# An antibody Fv against a Xenopus GIY-YIG domain protein

The starting design is an antibody Fv, a paired heavy and light variable domain, set against a GIY-YIG domain-containing protein from Xenopus laevis. All structures here are computed, and the effect of each replacement is inferred from those predictions, not measured.

Target sequence: MLKCPCGLIYVGQTIRNVKTRIKEHKNDIRNFKPGAYTDTAVARHFNTAKHTHGQLKWAVLEIVQPLNRGGNFKQKMLQREANWILKLNALAPKGLNEAWSVKCFL

Starting design: VH: QVQLQESGPGLVKPSQTLSLTCTVSAYSNTTVHFLNWIRQHPGKGLEWIGYILDDILDQYNPSLKSRVTISRDTSKNQFSLKLSSVTAADTAVYYCARDVAPRGFDSWGQGTTLTVSS VL: DIQMTQSPSSLSASVGDRVTITCRASQNIGNDLAWYQQKPGKVPKPLIYSDGTLHSGVPSRFSGSGSGTDFTLTISSLQPEDVATYFCHQYDVLSSTFGAGTKLELK

Modelled complex:
């Protein structure tokens, strides 16, 4: 989960080191250019609202466990992400998540 | 093996602010820690007060939200509860508890008794 | 928010009996349900989470079942040390709610 100074929330997932993913978000903010790879929902908001990358707050919401009876772990990760997005009101305009990130789980 | 320990005044007068502290031993800033306060009135069930996740996310029981603040001191591995304008109805055993991933409270403190008396 | 209706409020049973305690949520909570055991003067002890997963050190005679709104804690063969009050708990990210408890006594 990411949070900006104005209180908007972004929920994302990673299978990599979380601190590495956070550094990427901070880099996208610092090097933001419209239409570039750095033009992410988070980076765009930080630049529009004139927040600095040092003002980004974050926390881990959940460490998703593998399925005991098998199944698609990637699908489980997406379902958990969608659940958090809805519960934390992270969909735009009240949050920073774009609606397409949850449509397959509604 | 996370251990939680509540500390507080034991006795508080009506209208005062209750302040409780929970110390979290073997704490790690690199994991998920939903840090909760729960209370149990004499001879009654459990009532959830609220939680904090780092200094970022908090939630409170709607019935208490106007009087409650939960805060965290990461430098001391502590988090605290402040409950304002206490009455005799706030007399309870207060517990701190941890949820490491939303799956219920896996670790509880031993509880501290708070009595509100004039 | 989410109301948890726990029944019965009290129960007497004999050693070796099968004991069943139920909780009903006012709305669908998926599998976000936990059970606790509390003995007099002690802190609540976690038994079950995700409506079926035993916490470490919990005897296999305890089991949980259900999903959505209706949940059951079962003790397959009651032992004397199982005398306690049992609580269900829904742990949604926006709130937590406990059932009122079930006091289990020996006959």
């Amino acid at each position: 989960m990411l949070k900006c100074p104005c209180g908007l929330i972004y929920v994302g997932q990673t299978i990599r080191n979380v601190k590495t993913r956070i550094k990427e978000h901070k880099n996208d903010i610092r090097n933001f250019k419209p239409g570039a790879y750095t033009d992410t929902a988070v980076a765009r908001h930080f630049n529009t609202a004139k927040h600095t990358h040092g003002q980004l707050k974050w926390a881990v919401l959940e460490i998703v466990q593998p399925l005991n009876r098998g199944g698609n772990f990637k699908q489980k990760m997406l379902q958990r992400e969608a659940n958090w997005i809805l519960k934390l009101n992270a969909l735009a305009p009240k949050g920073l998540n774009e609606a397409w990130s949850v449509k397959c789980f509604l | 093996q996370v251990q939680l320990q509540e500390s507080g005044p034991g006795l508080v007068k009506p209208s005062q602010t209750l302040s409780l502290t929970c110390t979290v031993s073997a704490y790690s800033n690199t994991t998920v820690h939903f840090l909760n306060w729960i209370r149990q009135h004499p001879g009654k069930g459990l009532e959830w007060i609220g939680y904090i996740l780092d200094d970022i996310l908090d939630q409170y029981n709607p019935s208490l939200k106007s009087r409650v603040t939960i805060s965290r001191d990461t430098s001391k591995n502590q988090f605290s509860l402040k409950l304002s304008s206490v009455t005799a109805a706030d007399t309870a055993v207060y517990y701190c508890a941890r949820d490491v991933a939303p799956r219920g409270f896996d670790s509880w403190g031993q509880g501290t008794t708070l009595t509100v008396s004039s | 928010d989410i109301q948890m209706t726990q029944s019965p409020s009290s129960l007497s049973a004999s050693v070796g009996d099968r004991v069943t305690i139920t909780c009903r949520a006012s709305q669908n909570i998926g599998n976000d349900l936990a059970w606790y055991q509390q003995k007099p003067g002690k802190v609540p002890k976690p038994l079950i989470y995700s409506d079926g997963t035993l916490h470490s050190g919990v005897p296999s005679r305890f089991s949980g079942s259900g999903s959505g709104t209706d949940f059951t804690l079962t003790i397959s063969s009651l032992q004397p040390e199982d005398v306690a009050t049992y609580f269900c708990h829904q742990y949604d990210v926006l709130s937590s709610t406990f059932g009122a408890g079930t006091k289990l006594e020996l006959k």

Numbering runs sequentially along each chain and follows no antibody scheme. In CDR-H1, heavy Val32 lies along the target's Val60 to Ile63 loop, and heavy Phe34 meets target Leu61 and Trp84. In CDR-H2, heavy Leu53, Ile56 and Leu57 cover strand residues including target Met1, Lys3 and Ala59. CDR-L3 rests on the target helix bearing Trp84 and Lys87.

## The helix face and its surroundings

The first variant has glutamate in place of heavy Asp99, which makes no steady contact, and lysine in place of light Asp92, which forms a salt bridge with target Lys87. It is predicted to bind more tightly than the starting design, and becomes the current lead. Glu99 stays out of contact, and Lys92 only grazes target Asn83 and Lys87. However, heavy Ala101 now meets target Glu62 and Trp84, and light Tyr91 gains a backbone hydrogen bond to Lys87. The benefit may come from this resettling of neighbors.

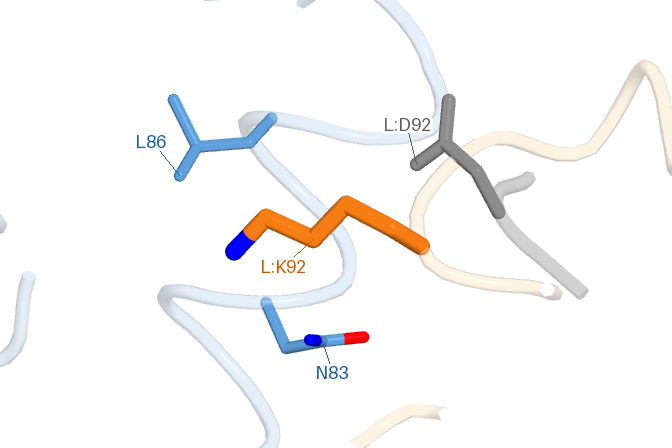
Lysine (orange) in place of light Asp92 (gray), with target Asn83 and Leu86 in blue. The close-ups each come from a single predicted structure, whose polar contacts are dashed; some don't hold up in repeat predictions, and the text doesn't count them.

The next variant puts glycine in place of heavy Ile56 and aspartate in place of heavy Pro102. Ile56 touches target Met1, Lys3 and Trp58, while Pro102 skims target Glu62 and Arg80. The predicted effect on binding is unfavorable. Asp102 forms salt bridges with target Arg80 and Lys87, but Gly56 loses hold, the pose shifts, and heavy Leu53 and Leu57 leave target Ala59 and Met1. The new charge pairs apparently cannot repay the lost packing.

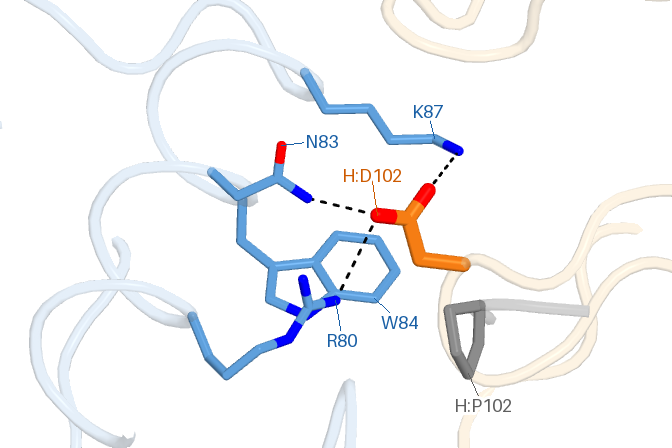
Aspartate in place of heavy Pro102, with target Arg80, Asn83, Trp84 and Lys87.

Another combines alanine in place of heavy Val32, valine in place of light Ile29 and glutamate in place of light Asp32. Val32 lies against target Val60, Leu61 and Glu62, Ile29 has no steady contact, and Asp32 just reaches target Asn83. Our model suggests that the combination enhances recognition, so all three replacements enter the current lead. Ala32 still meets Val60 and Leu61, and Val29 stays clear of the target. Glu32, one carbon longer than aspartate, hydrogen-bonds to Asn83 and pairs with target Lys87. That extra reach is a plausible cause, though it is not isolated.

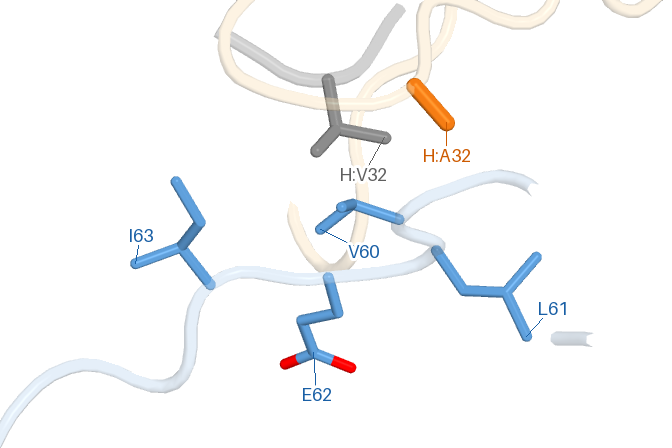
Alanine in place of heavy Val32, along target Val60 to Ile63.

## The strands and the flanking helix

Isoleucine in place of heavy Phe34, which rests on target Trp84, comes with threonine in place of heavy Leu57, which rests on target Met1. This variant is predicted to engage the target less strongly than the current lead. Ile34 keeps Trp84, but Thr57 trades Met1 for target Ile9, and heavy Ile56 loses target Trp58. Smaller side chains probably cover these nonpolar surfaces less well.

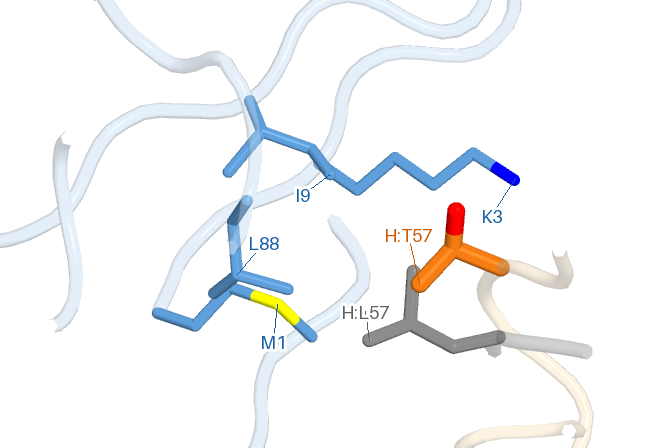
Threonine in place of heavy Leu57, with target Met1, Lys3, Ile9 and Leu88.

The following variant has glutamine in place of light Glu32, the partner of target Asn83 and Lys87, and aspartate in place of light Val93, which only brushes Lys87. It is expected to bind less tightly than the current lead. Both new residues make only marginal contact with Lys87. Glutamine has glutamate's length without its charge, so the lost salt bridge is a likely cause, and an acid at light 93 does not restore it.

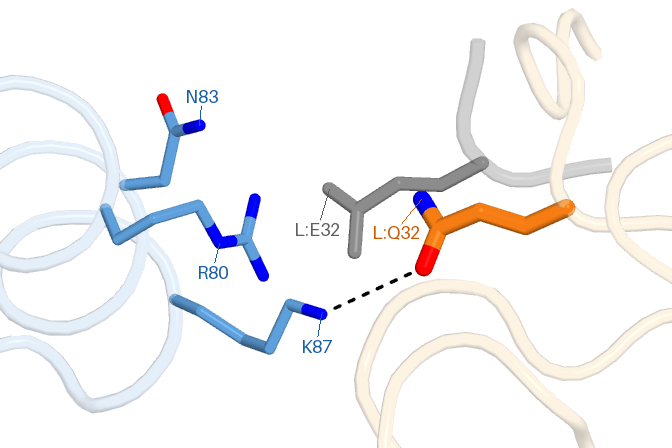
Glutamine in place of light Glu32, with target Arg80, Asn83 and Lys87.

Aspartate in place of heavy Asn29, which has no steady contact, is paired with glycine in place of heavy Ile56, which spans target Met1, Lys3 and Lys57 to Ala59. The computed call on binding is unfavorable. Asp29 finds no partner, Gly56 retains only a trace of contact with Lys3, and heavy Asp55 loses its salt bridge to Lys57. Glycine likely removes packing and also loosens the loop that positions Asp55.

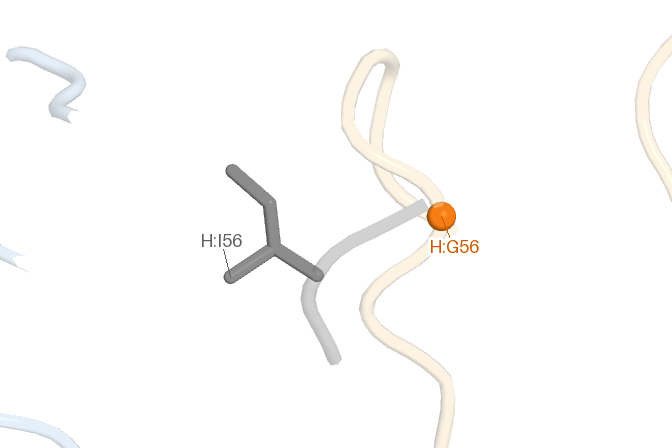
Glycine in place of heavy Ile56, with no target residue near enough to be drawn.

Lysine in place of heavy Leu53, which sits against target Ala59, accompanies tyrosine in place of light Glu32, which bonds to target Asn83 and Lys87. Our model suggests that the pair greatly hinders recognition. No reliable pose emerges, so contacts cannot explain the result. Putting a charge on a nonpolar spot and removing a salt bridge are both possible causes.

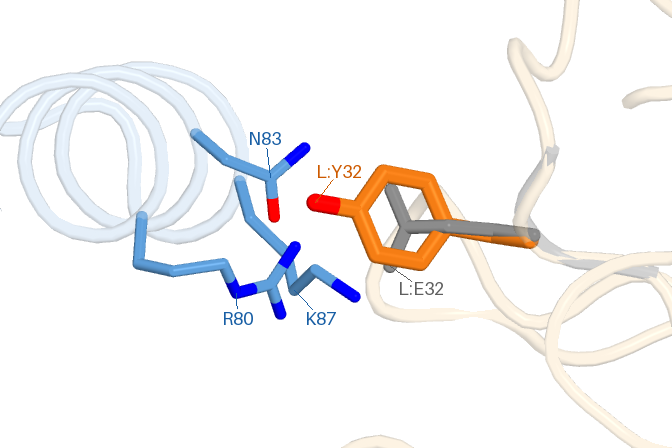
Tyrosine in place of light Glu32, overlaid on the earlier pose with target Arg80, Asn83 and Lys87.

## The target loop and its neighbors

Next come isoleucine in place of heavy Thr31, which touches only target Ile63, and leucine in place of heavy Ile56, which lies across the target strands. The variant is predicted to engage the target more strongly than the current lead, and takes over that role. Ile31 extends along target Val60 to Ile63. Leu56 gives up target Trp58 and Ala59 but keeps Met1, Lys3 and Lys57, including the backbone hydrogen bond to Lys3. Heavy Asp55 also nestles against Lys57, and light Glu32 adds a salt bridge to target Arg80. Broader nonpolar coverage of the loop may drive the gain, though either replacement could contribute.

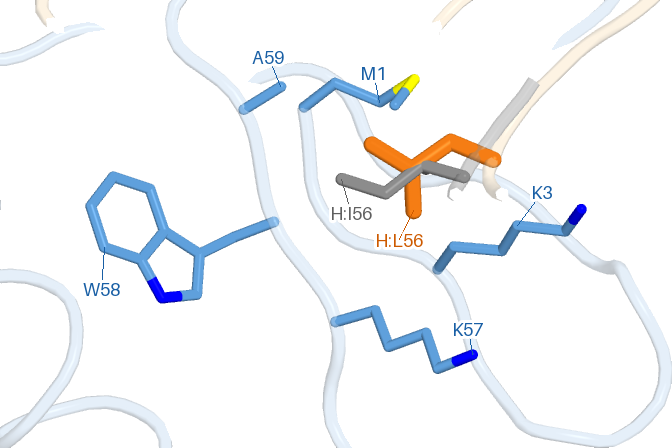
Leucine in place of heavy Ile56, with target Met1, Lys3, Lys57, Trp58 and Ala59.

One variant brings together valine in place of heavy Ala32, glycine in place of heavy Ala101 and aspartate in place of light Glu32. Ala32 shares a backbone hydrogen bond with target Val60, Ala101 meets target Glu62 and Trp84, and Glu32 bonds to target Arg80, Asn83 and Lys87. The variant is predicted to bind far less tightly than the current lead. Val32 keeps the backbone bond and adds packing, but Gly101 hardly touches the target and Asp32 has no steady contact. Aspartate seems too short to reach the helix.

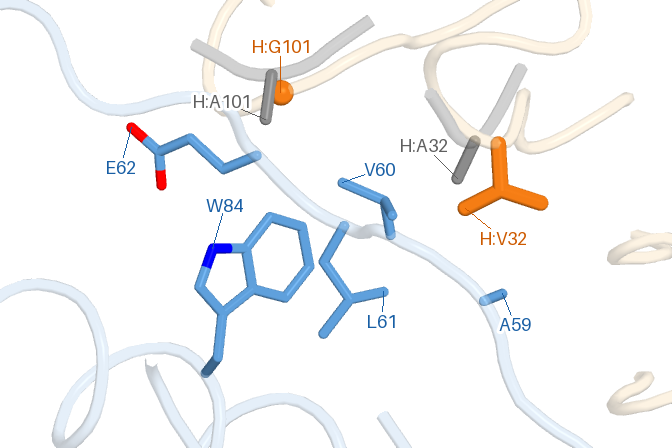
Valine in place of heavy Ala32 and glycine in place of heavy Ala101, with target Ala59 to Glu62 and Trp84.

Another has methionine in place of heavy Phe34, serine in place of heavy Leu57 and aspartate in place of heavy Pro102. Phe34 and Leu57 rest on target Trp84 and Met1, respectively, while Pro102 skims target Glu62 and Arg80. The predicted effect on binding is strongly unfavorable. Met34 keeps Trp84, Ser57 makes only glancing contacts, and Asp102 again pairs with Arg80 and target Lys87. Heavy Ala101 loses Trp84 and heavy Ile31 loses Glu62, so the added salt bridges again seem unable to offset poorer packing.

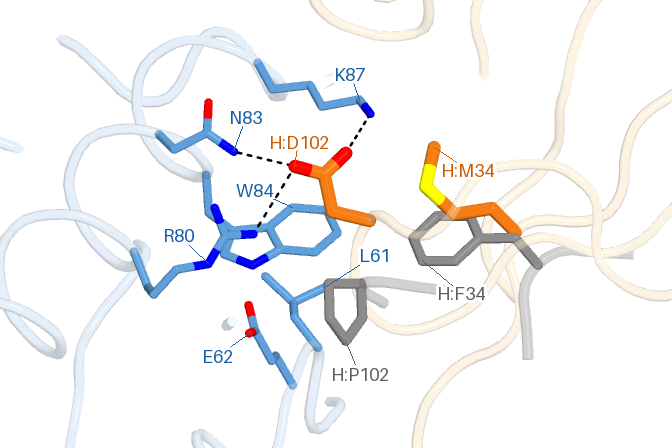
Aspartate in place of heavy Pro102 and methionine in place of heavy Phe34, with target Arg80, Asn83, Trp84 and Lys87.

Leucine in place of heavy Ile31, which covers the target loop, comes with tyrosine in place of heavy Leu53 and glycine in place of light Leu94. Leu53 only grazes target Met1, and Leu94 the target helix. Our model suggests that this set greatly hinders recognition. Tyr53 gains target Ala59 and Leu61 and hydrogen-bonds to the backbone of Val60, but heavy Ala32 loses its own bond there. Leu31 has no steady contact, Gly94 has little, and light Glu32 parts from target Lys87. Tyrosine may displace CDR-H1, or leucine may be the wrong shape at heavy 31.

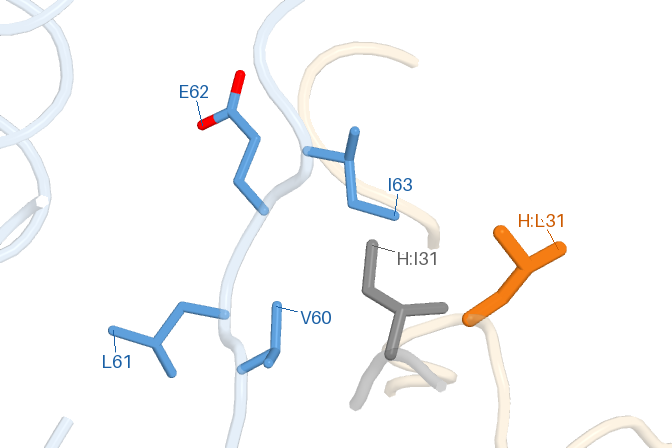
Leucine in place of heavy Ile31, with target Val60 to Ile63.

Leucine in place of heavy Ala32, the backbone partner of target Val60, is combined with isoleucine in place of heavy Leu57, which contacts target Met1. The variant is predicted to engage the target less strongly than the current lead. Both new side chains touch only lightly, the backbone bond disappears, and heavy Ile31 loses target Val60 to Glu62. Leucine's bulk may push CDR-H1 off the loop.

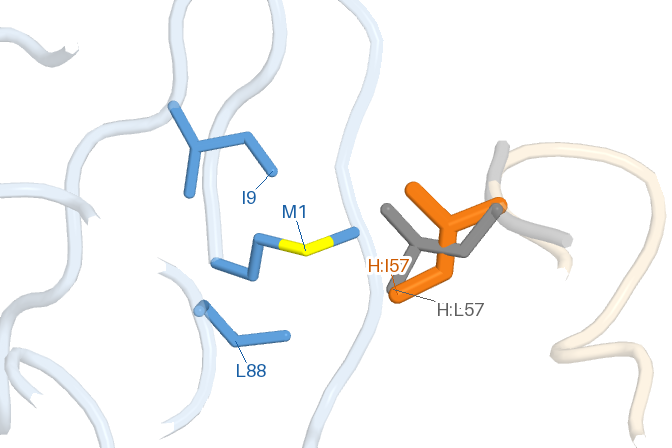
Isoleucine in place of heavy Leu57, with target Met1, Ile9 and Leu88.

## Around target Trp84 and out to the strands

Valine in place of heavy Ala32 and glycine in place of heavy Ala101 return, now with phenylalanine in place of light Lys92. Ala32 bonds to the backbone of target Val60, Ala101 meets target Glu62 and Trp84, and Lys92 hydrogen-bonds to target Asn83. This variant is expected to bind less tightly than the current lead. Val32 keeps the backbone bond, Gly101 again has little contact, and Phe92 exchanges Asn83 for a backbone hydrogen bond to target Lys87. The setback is smaller than when the same heavy pair came with light Asp32, hinting that Glu32 matters.

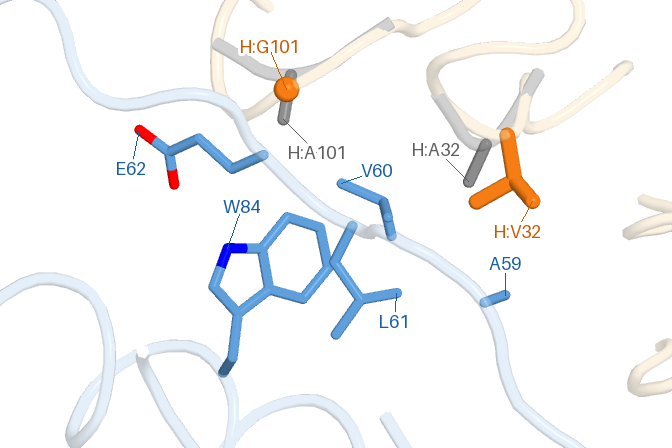
Valine in place of heavy Ala32 and glycine in place of heavy Ala101, beside target Ala59 to Glu62 and Trp84.

Proline in place of heavy Ala101, which meets target Glu62 and Trp84, is joined by arginine in place of light Glu32, which pairs with target Arg80 and Lys87. The computed call on binding is strongly unfavorable. Pro101 keeps only Trp84, heavy Ile31 loses most of the target loop, and Arg32 sits close to Arg80. Repulsion where there was attraction probably contributes.

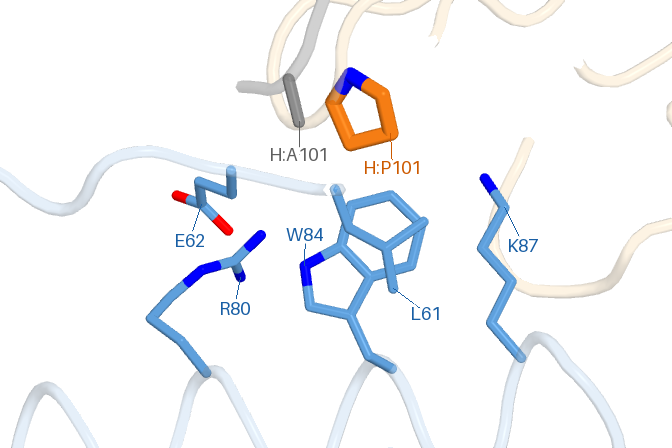
Proline in place of heavy Ala101, with target Leu61, Glu62, Arg80, Trp84 and Lys87.

Glycine in place of heavy Leu56, which covers target Met1, Lys3 and Lys57, comes with phenylalanine in place of light Lys92, the partner of target Asn83. Our model suggests that the pair greatly hinders recognition. Phe92 settles on target Leu86, but Gly56 scarcely reaches Lys3 and heavy Asp55 lets go of Lys57. As in the other Gly56 variants, CDR-H2 appears to lose its grip on the strands.

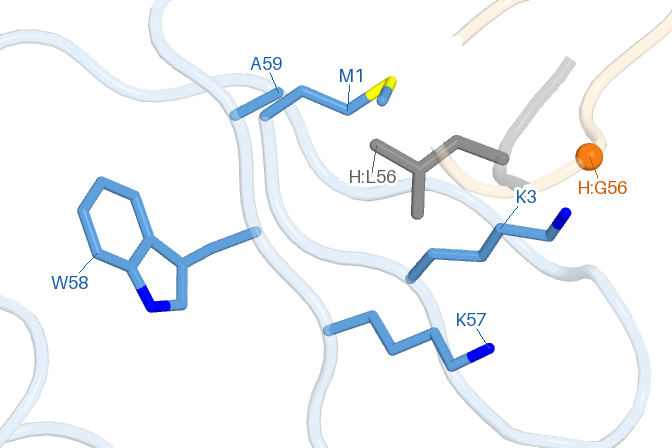
Glycine in place of heavy Leu56, with target Met1, Lys3, Lys57, Trp58 and Ala59.

## The resulting design

The best design overall carries heavy Ile31, Ala32, Leu56 and Glu99 with light Val29, Glu32 and Lys92. It is predicted to bind far better than the starting design, with a confidently modelled interface.

Final design: VH: QVQLQESGPGLVKPSQTLSLTCTVSAYSNTIAHFLNWIRQHPGKGLEWIGYILDDLLDQYNPSLKSRVTISRDTSKNQFSLKLSSVTAADTAVYYCAREVAPRGFDSWGQGTTLTVSS VL: DIQMTQSPSSLSASVGDRVTITCRASQNVGNELAWYQQKPGKVPKPLIYSDGTLHSGVPSRFSGSGSGTDFTLTISSLQPEDVATYFCHQYKVLSSTFGAGTKLELK

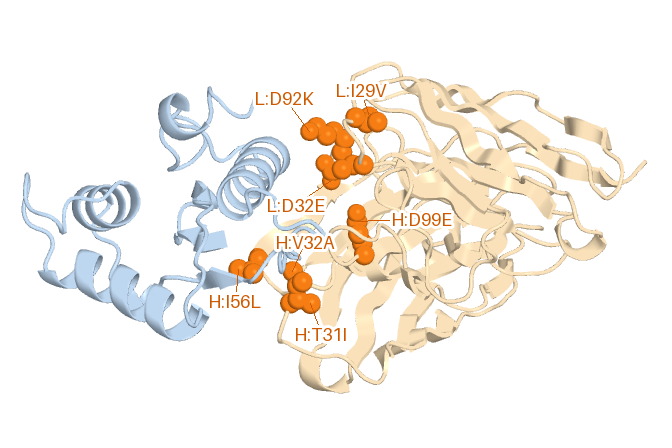
The final complex, with the target pale blue, the binder pale orange and the side chains that differ from the start as orange spheres.

## What this target wants

Replacements always came in groups, so these preferences rest on recurring patterns and contacts.

Along the target's Val60 to Ile63 loop, the predictions favor isoleucine at heavy 31 and a small residue, alanine, at heavy 32, whose backbone bonds to Val60. On the strands they favor leucines at heavy 56 and 57 over target Met1, with heavy Asp55 pairing with target Lys57. Target Trp84 appears best served by heavy Phe34 and Ala101. At the basic helix face the predictions favor glutamate at light 32, which has both the charge and the length to engage target Arg80, Asn83 and Lys87, supported by light Lys92 and the backbone of light Tyr91.

The predictions disfavor variants with glycine at heavy 56 or 101, lysine or tyrosine at heavy 53, small polar residues at heavy 57, or a shorter, neutral or positive side chain at light 32. They also argue against adding salt bridges, as heavy Asp102 does, in designs that give up nonpolar packing.